# Minibinder variants against nuclear transport factor 2

The target is nuclear transport factor 2 from Peronosporaceae.

Target sequence: MSAEDVAKAFVQHYYTTFDTNRAGLASLYQDVSNLSWEGQMQTGQQAIVAKLQGLPAVRHEFPTVDIQPSTSGNAMIIFVQGKMQIEDNNPIQFTQVFQLVAHQPGQYYIHNDVFRLQYG

Starting binder: SSSSSSSFFDMLELAERSVRRRGLYEVGFEEAFREIMRILRENGFINVDAGFLRAFLEKIIERIREERRRQ

Folding the sequences together gives this model.
Amino acid sequence: MSAEDVAKAFVQHYYTTFDTNRAGLASLYQDVSNLSWEGQMQTGQQAIVAKLQGLPAVRHEFPTVDIQPSTSGNAMIIFVQGKMQIEDNNPIQFTQVFQLVAHQPGQYYIHNDVFRLQYG
Amino acid sequence: SSSSSSSFFDMLELAERSVRRRGLYEVGFEEAFREIMRILRENGFINVDAGFLRAFLEKIIERIREERRRQ
């Protein structure tokens, strides 16, 4: 299974879970994971999930996904650009970068996660 | 460890491997989907979204078919 196949499946799963069953994201993060949310750093599975669960109701639209595997072959960078609708407000553009790292071939977790709203 | 609840990626790997090993790229799509869903459940993946799995299997089966045409 290619990195592109993994990344596309992951992105669909991530945002569907975020929007409908956000607690389910916990299994994608580990104690060594980092989330930078609008510049606020959260480290570890519990802190990351607590941050995300504290956010209001959201619906994501993600038309752009770019994927690049690492030179080592055990990681990949996933760049997402889309829109998120927070409650009933007008959608806001966002950018999010994931670094997936493999413990074993095909067994990834989110090691780094960087999220930015794009105002404007 | 063997925690089946912990890894979305373990589920993807099992699904693709099962399509390849059982030749499910050669049967009708609904038969392939049903068989993969059964295998996933037997291996502890019980919260798999059906819509997601359908979309994933469509892509994987087509990629496998393309690979085999190039060999």
């Amino acid at each position: 299974m290619s990195a592109e196949d993994v990344a596309k499946a992951f992105v669909q799963h991530y945002y569907t879970t975020f929007d409908t069953n956000r607690a389910g994201l916990a299994s994608l993060y580990q104690d060594v994971s980092n989330l930078s949310w609008e510049g606020q750093m959260q480290t570890g599975q519990q802190a990351i999930v607590a941050k995300l669960q504290g956010l209001p109701a959201v619906r994501h639209e993600f038309p752009t996904v770019d994927i690049q595997p690492s030179t080592s072959g055990n990681a990949m960078i996933i760049f997402v650009q889309g829109k998120m609708q927070i409650e009933d407000n007008n959608p806001i553009q966002f950018t999010q970068v994931f670094q997936l790292v493999a413990h074993q071939p095909g067994q990834y977790y989110i090691h780094n996660d960087v999220f930015r709203l794009q105002y404007g | 460890s063997s925690s089946s609840s912990s890894s979305f990626f373990d589920m993807l790997e099992l699904a693709e491997r099962s399509v390849r090993r059982r030749g499910l790229y050669e049967v009708g799509f609904e038969e392939a989907f049903r068989e993969i869903m059964r295998i996933l459940r037997e291996n502890g993946f019980i919260n798999v979204d059906a819509g997601f799995l359908r979309a994933f299997l469509e892509k994987i089966i087509e990629r496998i078919r393309e690979e085999r045409r190039r060999q």

All structures and binding effects here come from computation, not measurement.

## 1. L12K and E16L

Does this variant gain or lose affinity relative to the baseline, initially the starting binder?

It is predicted to lose affinity. In the binder's first helix, L12 packs against target M1 and A9, while E16 hydrogen-bonds to the M1 backbone. Lysine brings charge to a nonpolar contact, and leucine cannot make that bond. Either could explain why no reliable pose emerges.

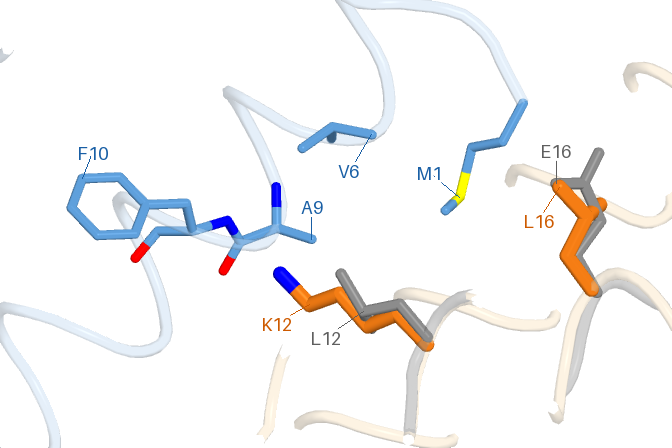
L12K and E16L overlaid on the baseline pose near target M1 and A9, with old side chains gray, new ones orange and target residues blue. The close-ups each come from a single predicted structure, whose polar contacts are dashed; the discussion ignores those that don't recur across predictions.

## 2. F8V and F9V

How do these substitutions rate for binding?

Harmful, by prediction. Binder F8 rests on target A9, F10 and H13, and its neighbor F9 on target V6, F10, L100 and Y108. Valines are probably too short to fill this largely hydrophobic surface, and the variant cannot be placed with confidence.

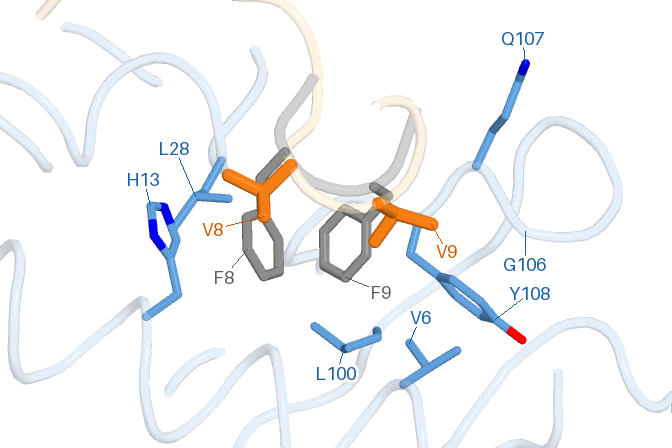
F8V and F9V overlaid on the baseline pose near target V6, H13, L100 and Y108.

## 3. D10Q and E16L

How does this pair look for binding?

Poor: predicted binding deteriorates. Binder D10 hydrogen-bonds to target Q107, and binder E16 to the target's M1 backbone. The substitutions remove both negative charges, but with the new pose uncertain, neither can be singled out.

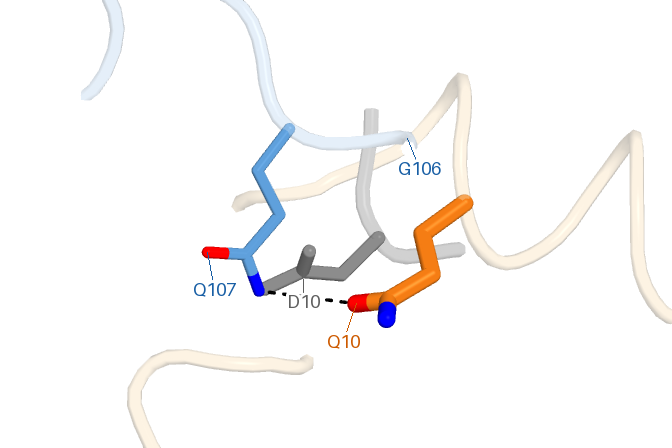
D10Q beside target G106 and Q107.

## 4. F8Y and L12M

Is this variant a stronger binder than the baseline, or a weaker one?

A weaker one in the model, with no dependable pose. Both original residues pack against target A9. Tyrosine adds a hydroxyl that may not fit there, while methionine trades leucine's branched shape for a flexible chain.

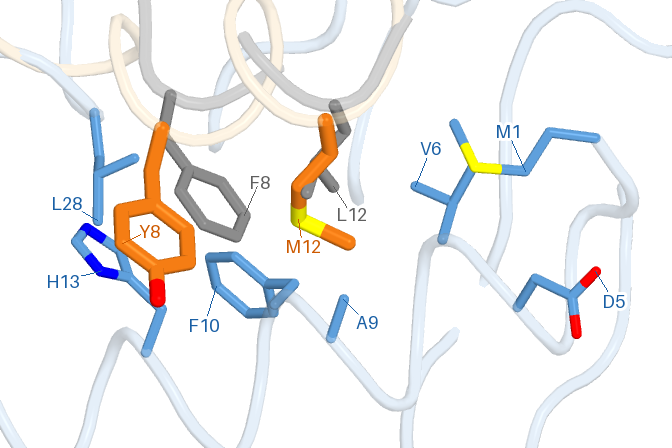
F8Y and L12M overlaid on the baseline pose near target M1, A9, F10 and H13.

## 5. D10R and K59M

Is this variant a poorer binder than the baseline?

No, it is predicted to be better, and becomes the baseline. K59, in the binder's third helix, has no steady target contact, whereas M59 packs against target D5 and K8. Methionine may suit the carbon portions of those side chains while avoiding repulsion from K8. Binder R10 only grazes target Q107, giving up the D10 hydrogen bond. The new packing could outweigh that loss, though neither substitution is tested alone.

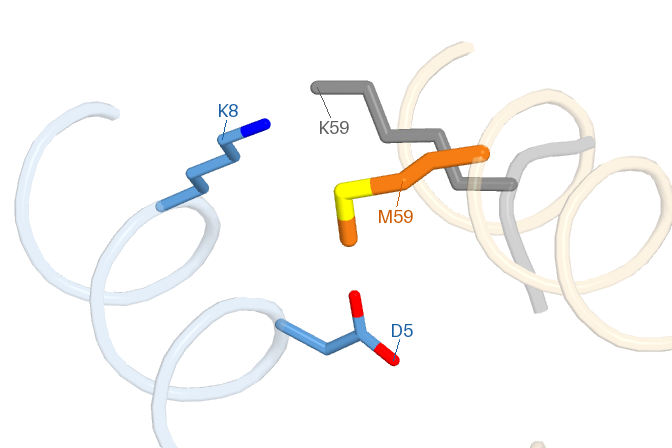
K59M beside target D5 and K8.

## 6. S2D, S5E, F8Y and E16V

Is binding better after these substitutions, or not?

It is predicted to be far worse, and the pose is unresolved. In the binder's opening loop, S2 makes no steady contact, but S5 hydrogen-bonds to target Q107. The variant makes both acidic, alters the ring on target F10 and shortens the side chain on target M1, so several causes are possible.

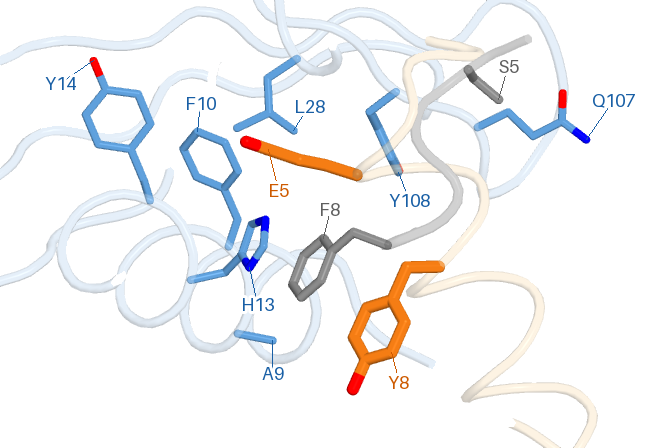
S5E and F8Y overlaid on the baseline pose near target F10, H13 and Q107.

## 7. F8H and E13Y

Does affinity rise or fall with this pair?

Computed affinity falls sharply, with no convincing pose. Binder E13 only brushes target M1 and P105, whereas binder F8 sits against target A9, F10 and H13. A smaller, more polar histidine may fit that patch poorly, although the bulky tyrosine could also interfere.

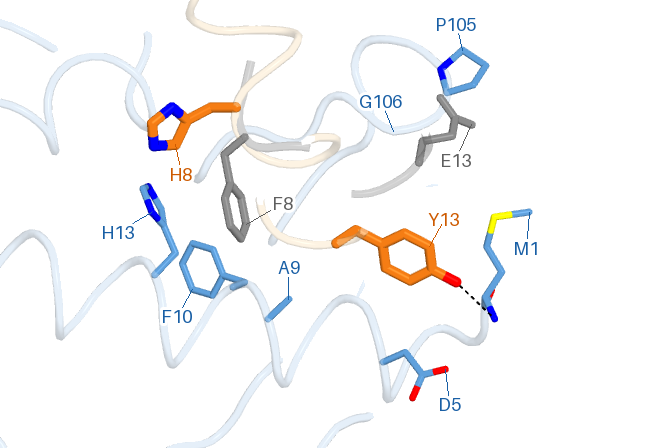
F8H and E13Y near target M1, F10, H13 and P105.

## 8. S2L and E13S

How should these substitutions be rated?

Beneficial, by prediction, and both are carried forward. Where binder E13 skims target M1 and P105, S13 hydrogen-bonds to target Q107. Binder R10 also gains a backbone hydrogen bond to Q107, while binder L12 loses its packing on M1. A small polar residue may let the helix settle against Q107. Binder position 2 still has no steady contact, leaving its contribution unclear.

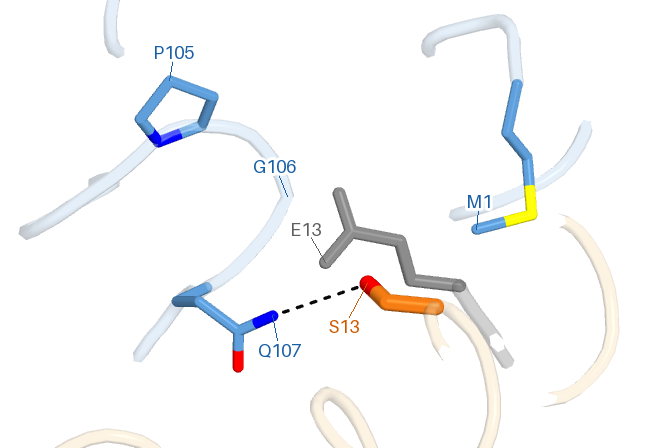
E13S near target M1, P105 and Q107.

## 9. E16Y and A55N

What is the outlook for binding with this pair?

Very poor: predicted binding drops steeply. Binder E16 packs on target M1, and A55, in the third helix, has no steady contact. Asparagine favors helices less than alanine does, but without a trustworthy pose the contacts cannot explain the drop.

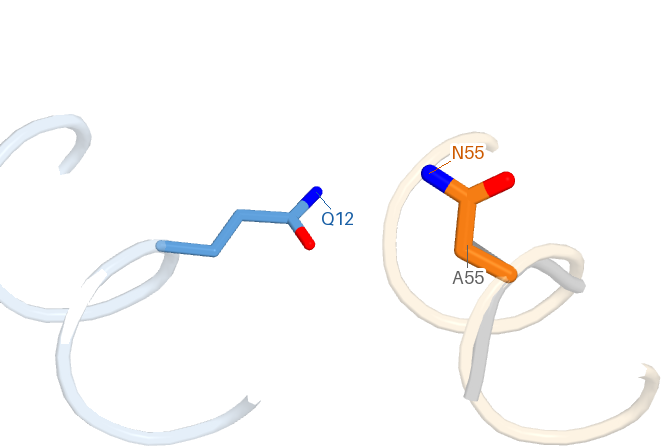
A55N overlaid on the baseline pose near target Q12.

## 10. S5P and E16Y

Which better describes this variant, stronger or weaker than the baseline?

Much weaker, as modelled. Binder S5 lies against target Q107, and binder E16 against target M1. Proline restricts the loop's backbone and tyrosine adds bulk. No clear pose emerges to show how either sits in this setting.

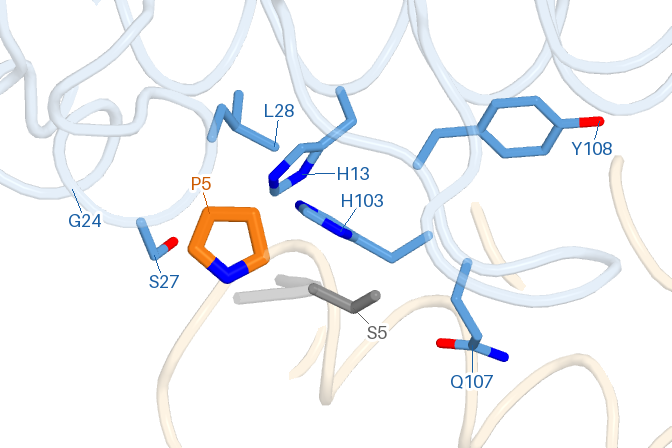
S5P overlaid on the baseline pose near target S27, H103 and Q107.

## 11. S1N and E16Y

Does this variant bind more poorly than the baseline?

Yes, far more poorly by prediction, again without a settled pose. Binder S1 has no steady contact to lose. Suspicion falls on the tyrosine replacing E16 beside target M1, since three variants on this baseline share it, but it is never tested alone.

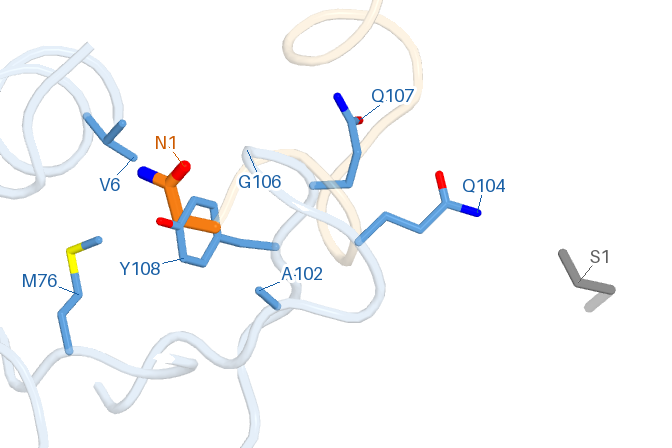
S1N overlaid on the baseline pose near target Q104, Q107 and Y108.

## 12. S6G and I46T

Do these substitutions improve binding?

No, computed binding is far worse. Binder S6 lightly touches target S27, L28, Q107 and Y108, while G6 grazes only Q107. Binder loop position 46 makes no steady contact either way. Binder R10 and S13 lose their hydrogen bonds to Q107, and binder S5 trades packing there for a hydrogen bond to target Q30. Binder L12 regains target M1, apparently too little to compensate.

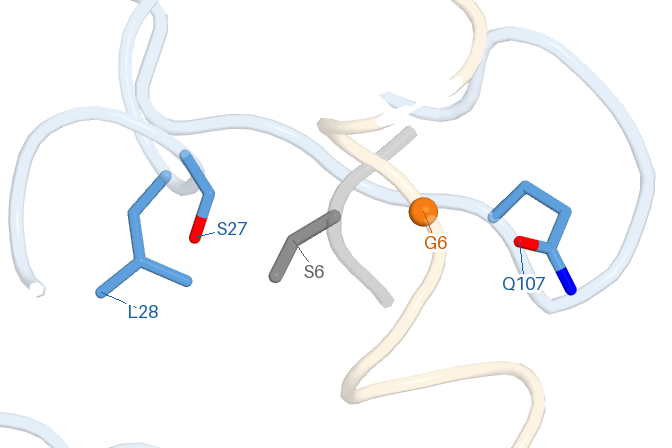
S6G near target S27, L28 and Q107.

## 13. S3N and I36T

Does this variant lose or gain affinity against the baseline?

It gains predicted affinity and becomes the baseline. Binder S3 has no steady contact, and the longer N3 just reaches target H103. Position 36, in the binder's second helix, has no steady contact before or after. So small a change in contacts hardly explains the gain.

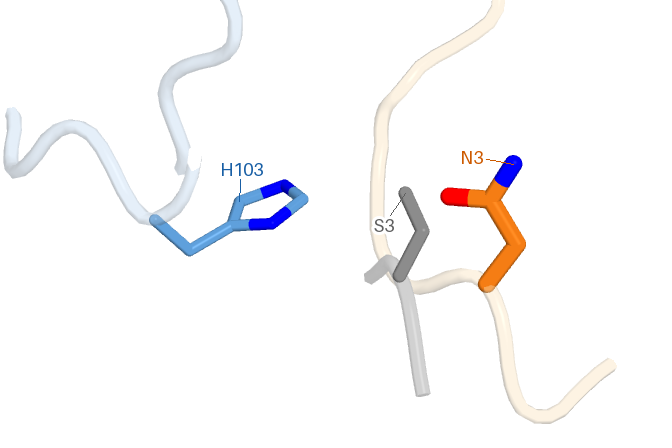
S3N beside target H103.

## 14. S5A and R63Y

How does this pair rate as a change to binding?

Very harmful, the prediction says, with no secure pose. Binder S5 now hydrogen-bonds to target H103 and packs on Q107, while binder R63 forms a salt bridge with target D5. Alanine lacks the hydroxyl and tyrosine the charge. Losing the salt bridge is a plausible cause, though it is not isolated.

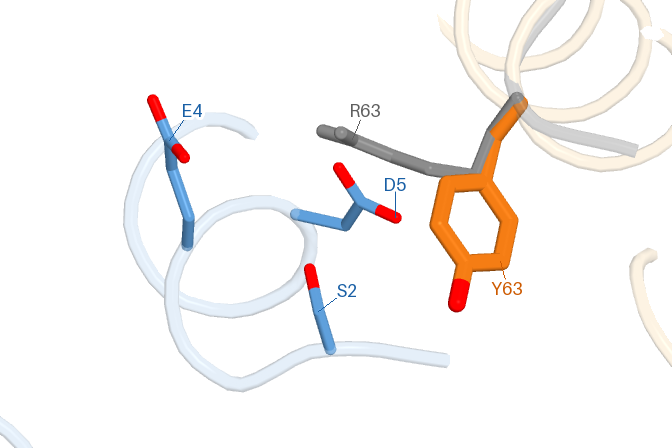
R63Y overlaid on the baseline pose near target S2, E4 and D5.

## 15. S4N and F9M

How does binding look after these substitutions?

Much worse in the model, with the pose in doubt. Binder S4 makes a backbone hydrogen bond to target Q30, which asparagine could in principle keep. Binder F9 packs among target V6, F10, L100, Q107 and Y108. Methionine is hydrophobic too, but may be a poor stand-in for a broad, rigid ring.

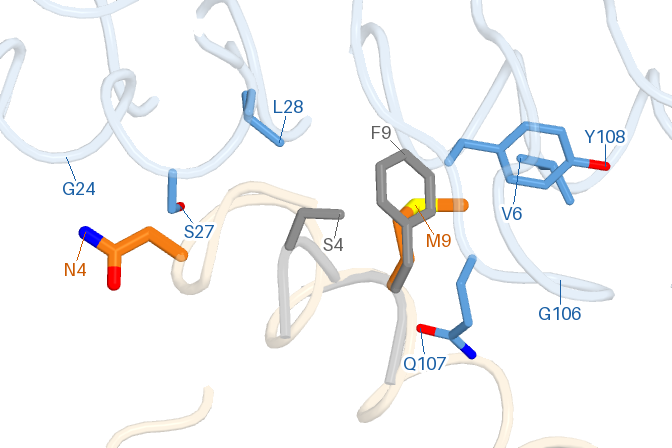
F9M and S4N overlaid on the baseline pose near target V6, S27 and Y108.

## 16. S5D, F8M, F9P and E16S

Is this a stronger or a weaker binder than the baseline?

A far weaker one is expected, and no credible pose is found. Both binder rings flanking target F10 disappear, and proline may distort the first helix. The substitutions also alter the binder residues touching target H103 and M1, so the blame cannot be divided.

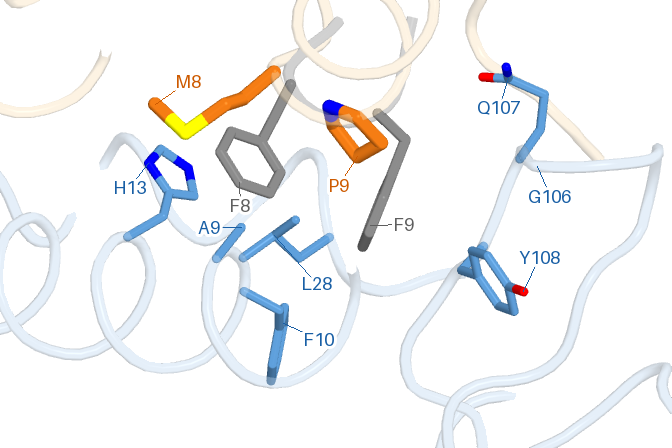
F9P and F8M overlaid on the baseline pose near target F10, H13 and Y108.

## 17. S5P, S6G, E16Y and F29L

Is this variant poorer than the baseline at binding the target?

No, it is predicted to be better, and all four substitutions are kept. Binder P5 gives up serine's contacts with target H103 and Q107 and grazes S27. Binder G6 loosens the packing on S27, but binder L2 gains a backbone hydrogen bond to it. Binder Y16 packs on target M1, as E16 does, and position 29, in the second helix, still has no steady contact.

Binder R10 and R63 gain packing on target Q107 and D5, respectively, while binder F9 loses its Q107 contact and R10 and S13 lose their hydrogen bonds there. Three of these substitutions appear in earlier losing variants, so context seems to matter. Adjacent proline and glycine may reshape the loop together.

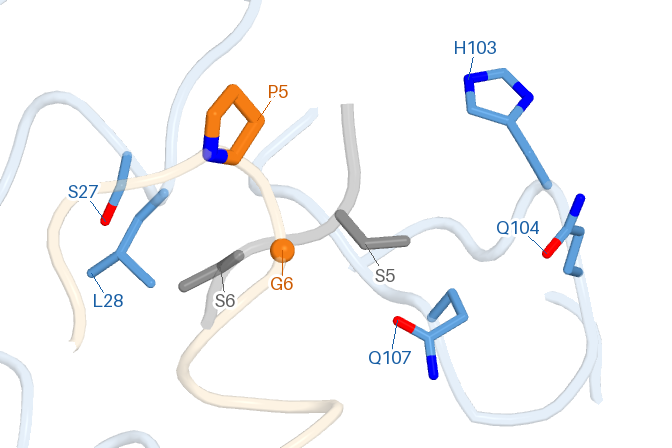
S6G and S5P near target S27, H103 and Q107.

## 18. L2R, G6R, F8W and L12A

Is binding better with these substitutions, or not?

It is not: predicted binding is far worse, with no firm pose. Two large, charged arginines enter the binder loop beside target S27. Tryptophan may crowd the phenylalanine's site on target A9, F10 and H13, and alanine removes most of the leucine that packs on A9. Any of these could contribute.

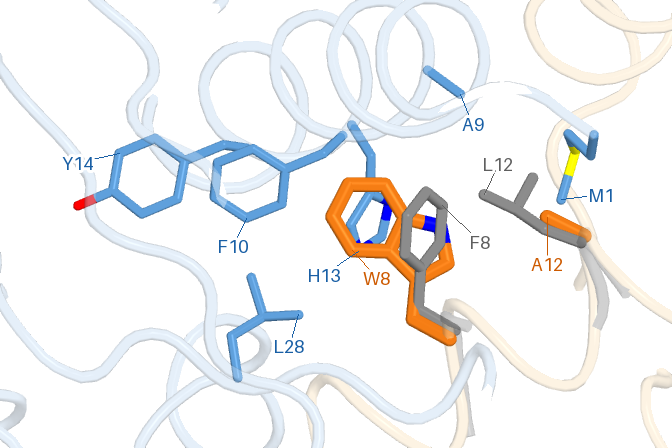
F8W and L12A overlaid on the baseline pose near target A9, F10 and H13.

## What the target wants

The best design is variant 17, with a confidently modelled interface and far better predicted binding than the start.

Final binder: SLNSPGSFFRMLSLAYRSVRRRGLYEVGLEEAFRETMRILRENGFINVDAGFLRAFLEMIIERIREERRRQ

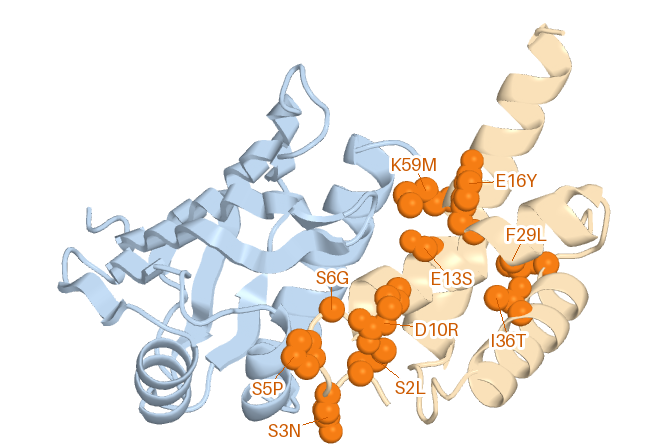
The whole final complex, with the target pale blue, the binder pale orange and side chains that differ from the start as orange spheres.

The predictions favor a hydrophobic center, with binder F8 on target A9, F10 and H13, and binder F9 on target V6, F10, L100 and Y108. Binder L12, F52 and F56 add nonpolar packing around target A9, while F56 and Y16 cover target M1.

At the edges, they favor uncharged binder M59 against target D5 and K8, and positive R63 paired with D5, despite its nearness to the like charge of K8. Binder R10 packs on target Q107, and the loop carrying P5 and G6 meets target S27 through the backbone of binder L2.

They argue against replacing binder F8, F9 or L12, even with similar side chains, or removing the charge at R63. Every such variant fares worse, although each carries more than one substitution. Changes at binder positions 5, 6 and 16 are best judged together, since the same residues appear in both losing and winning combinations.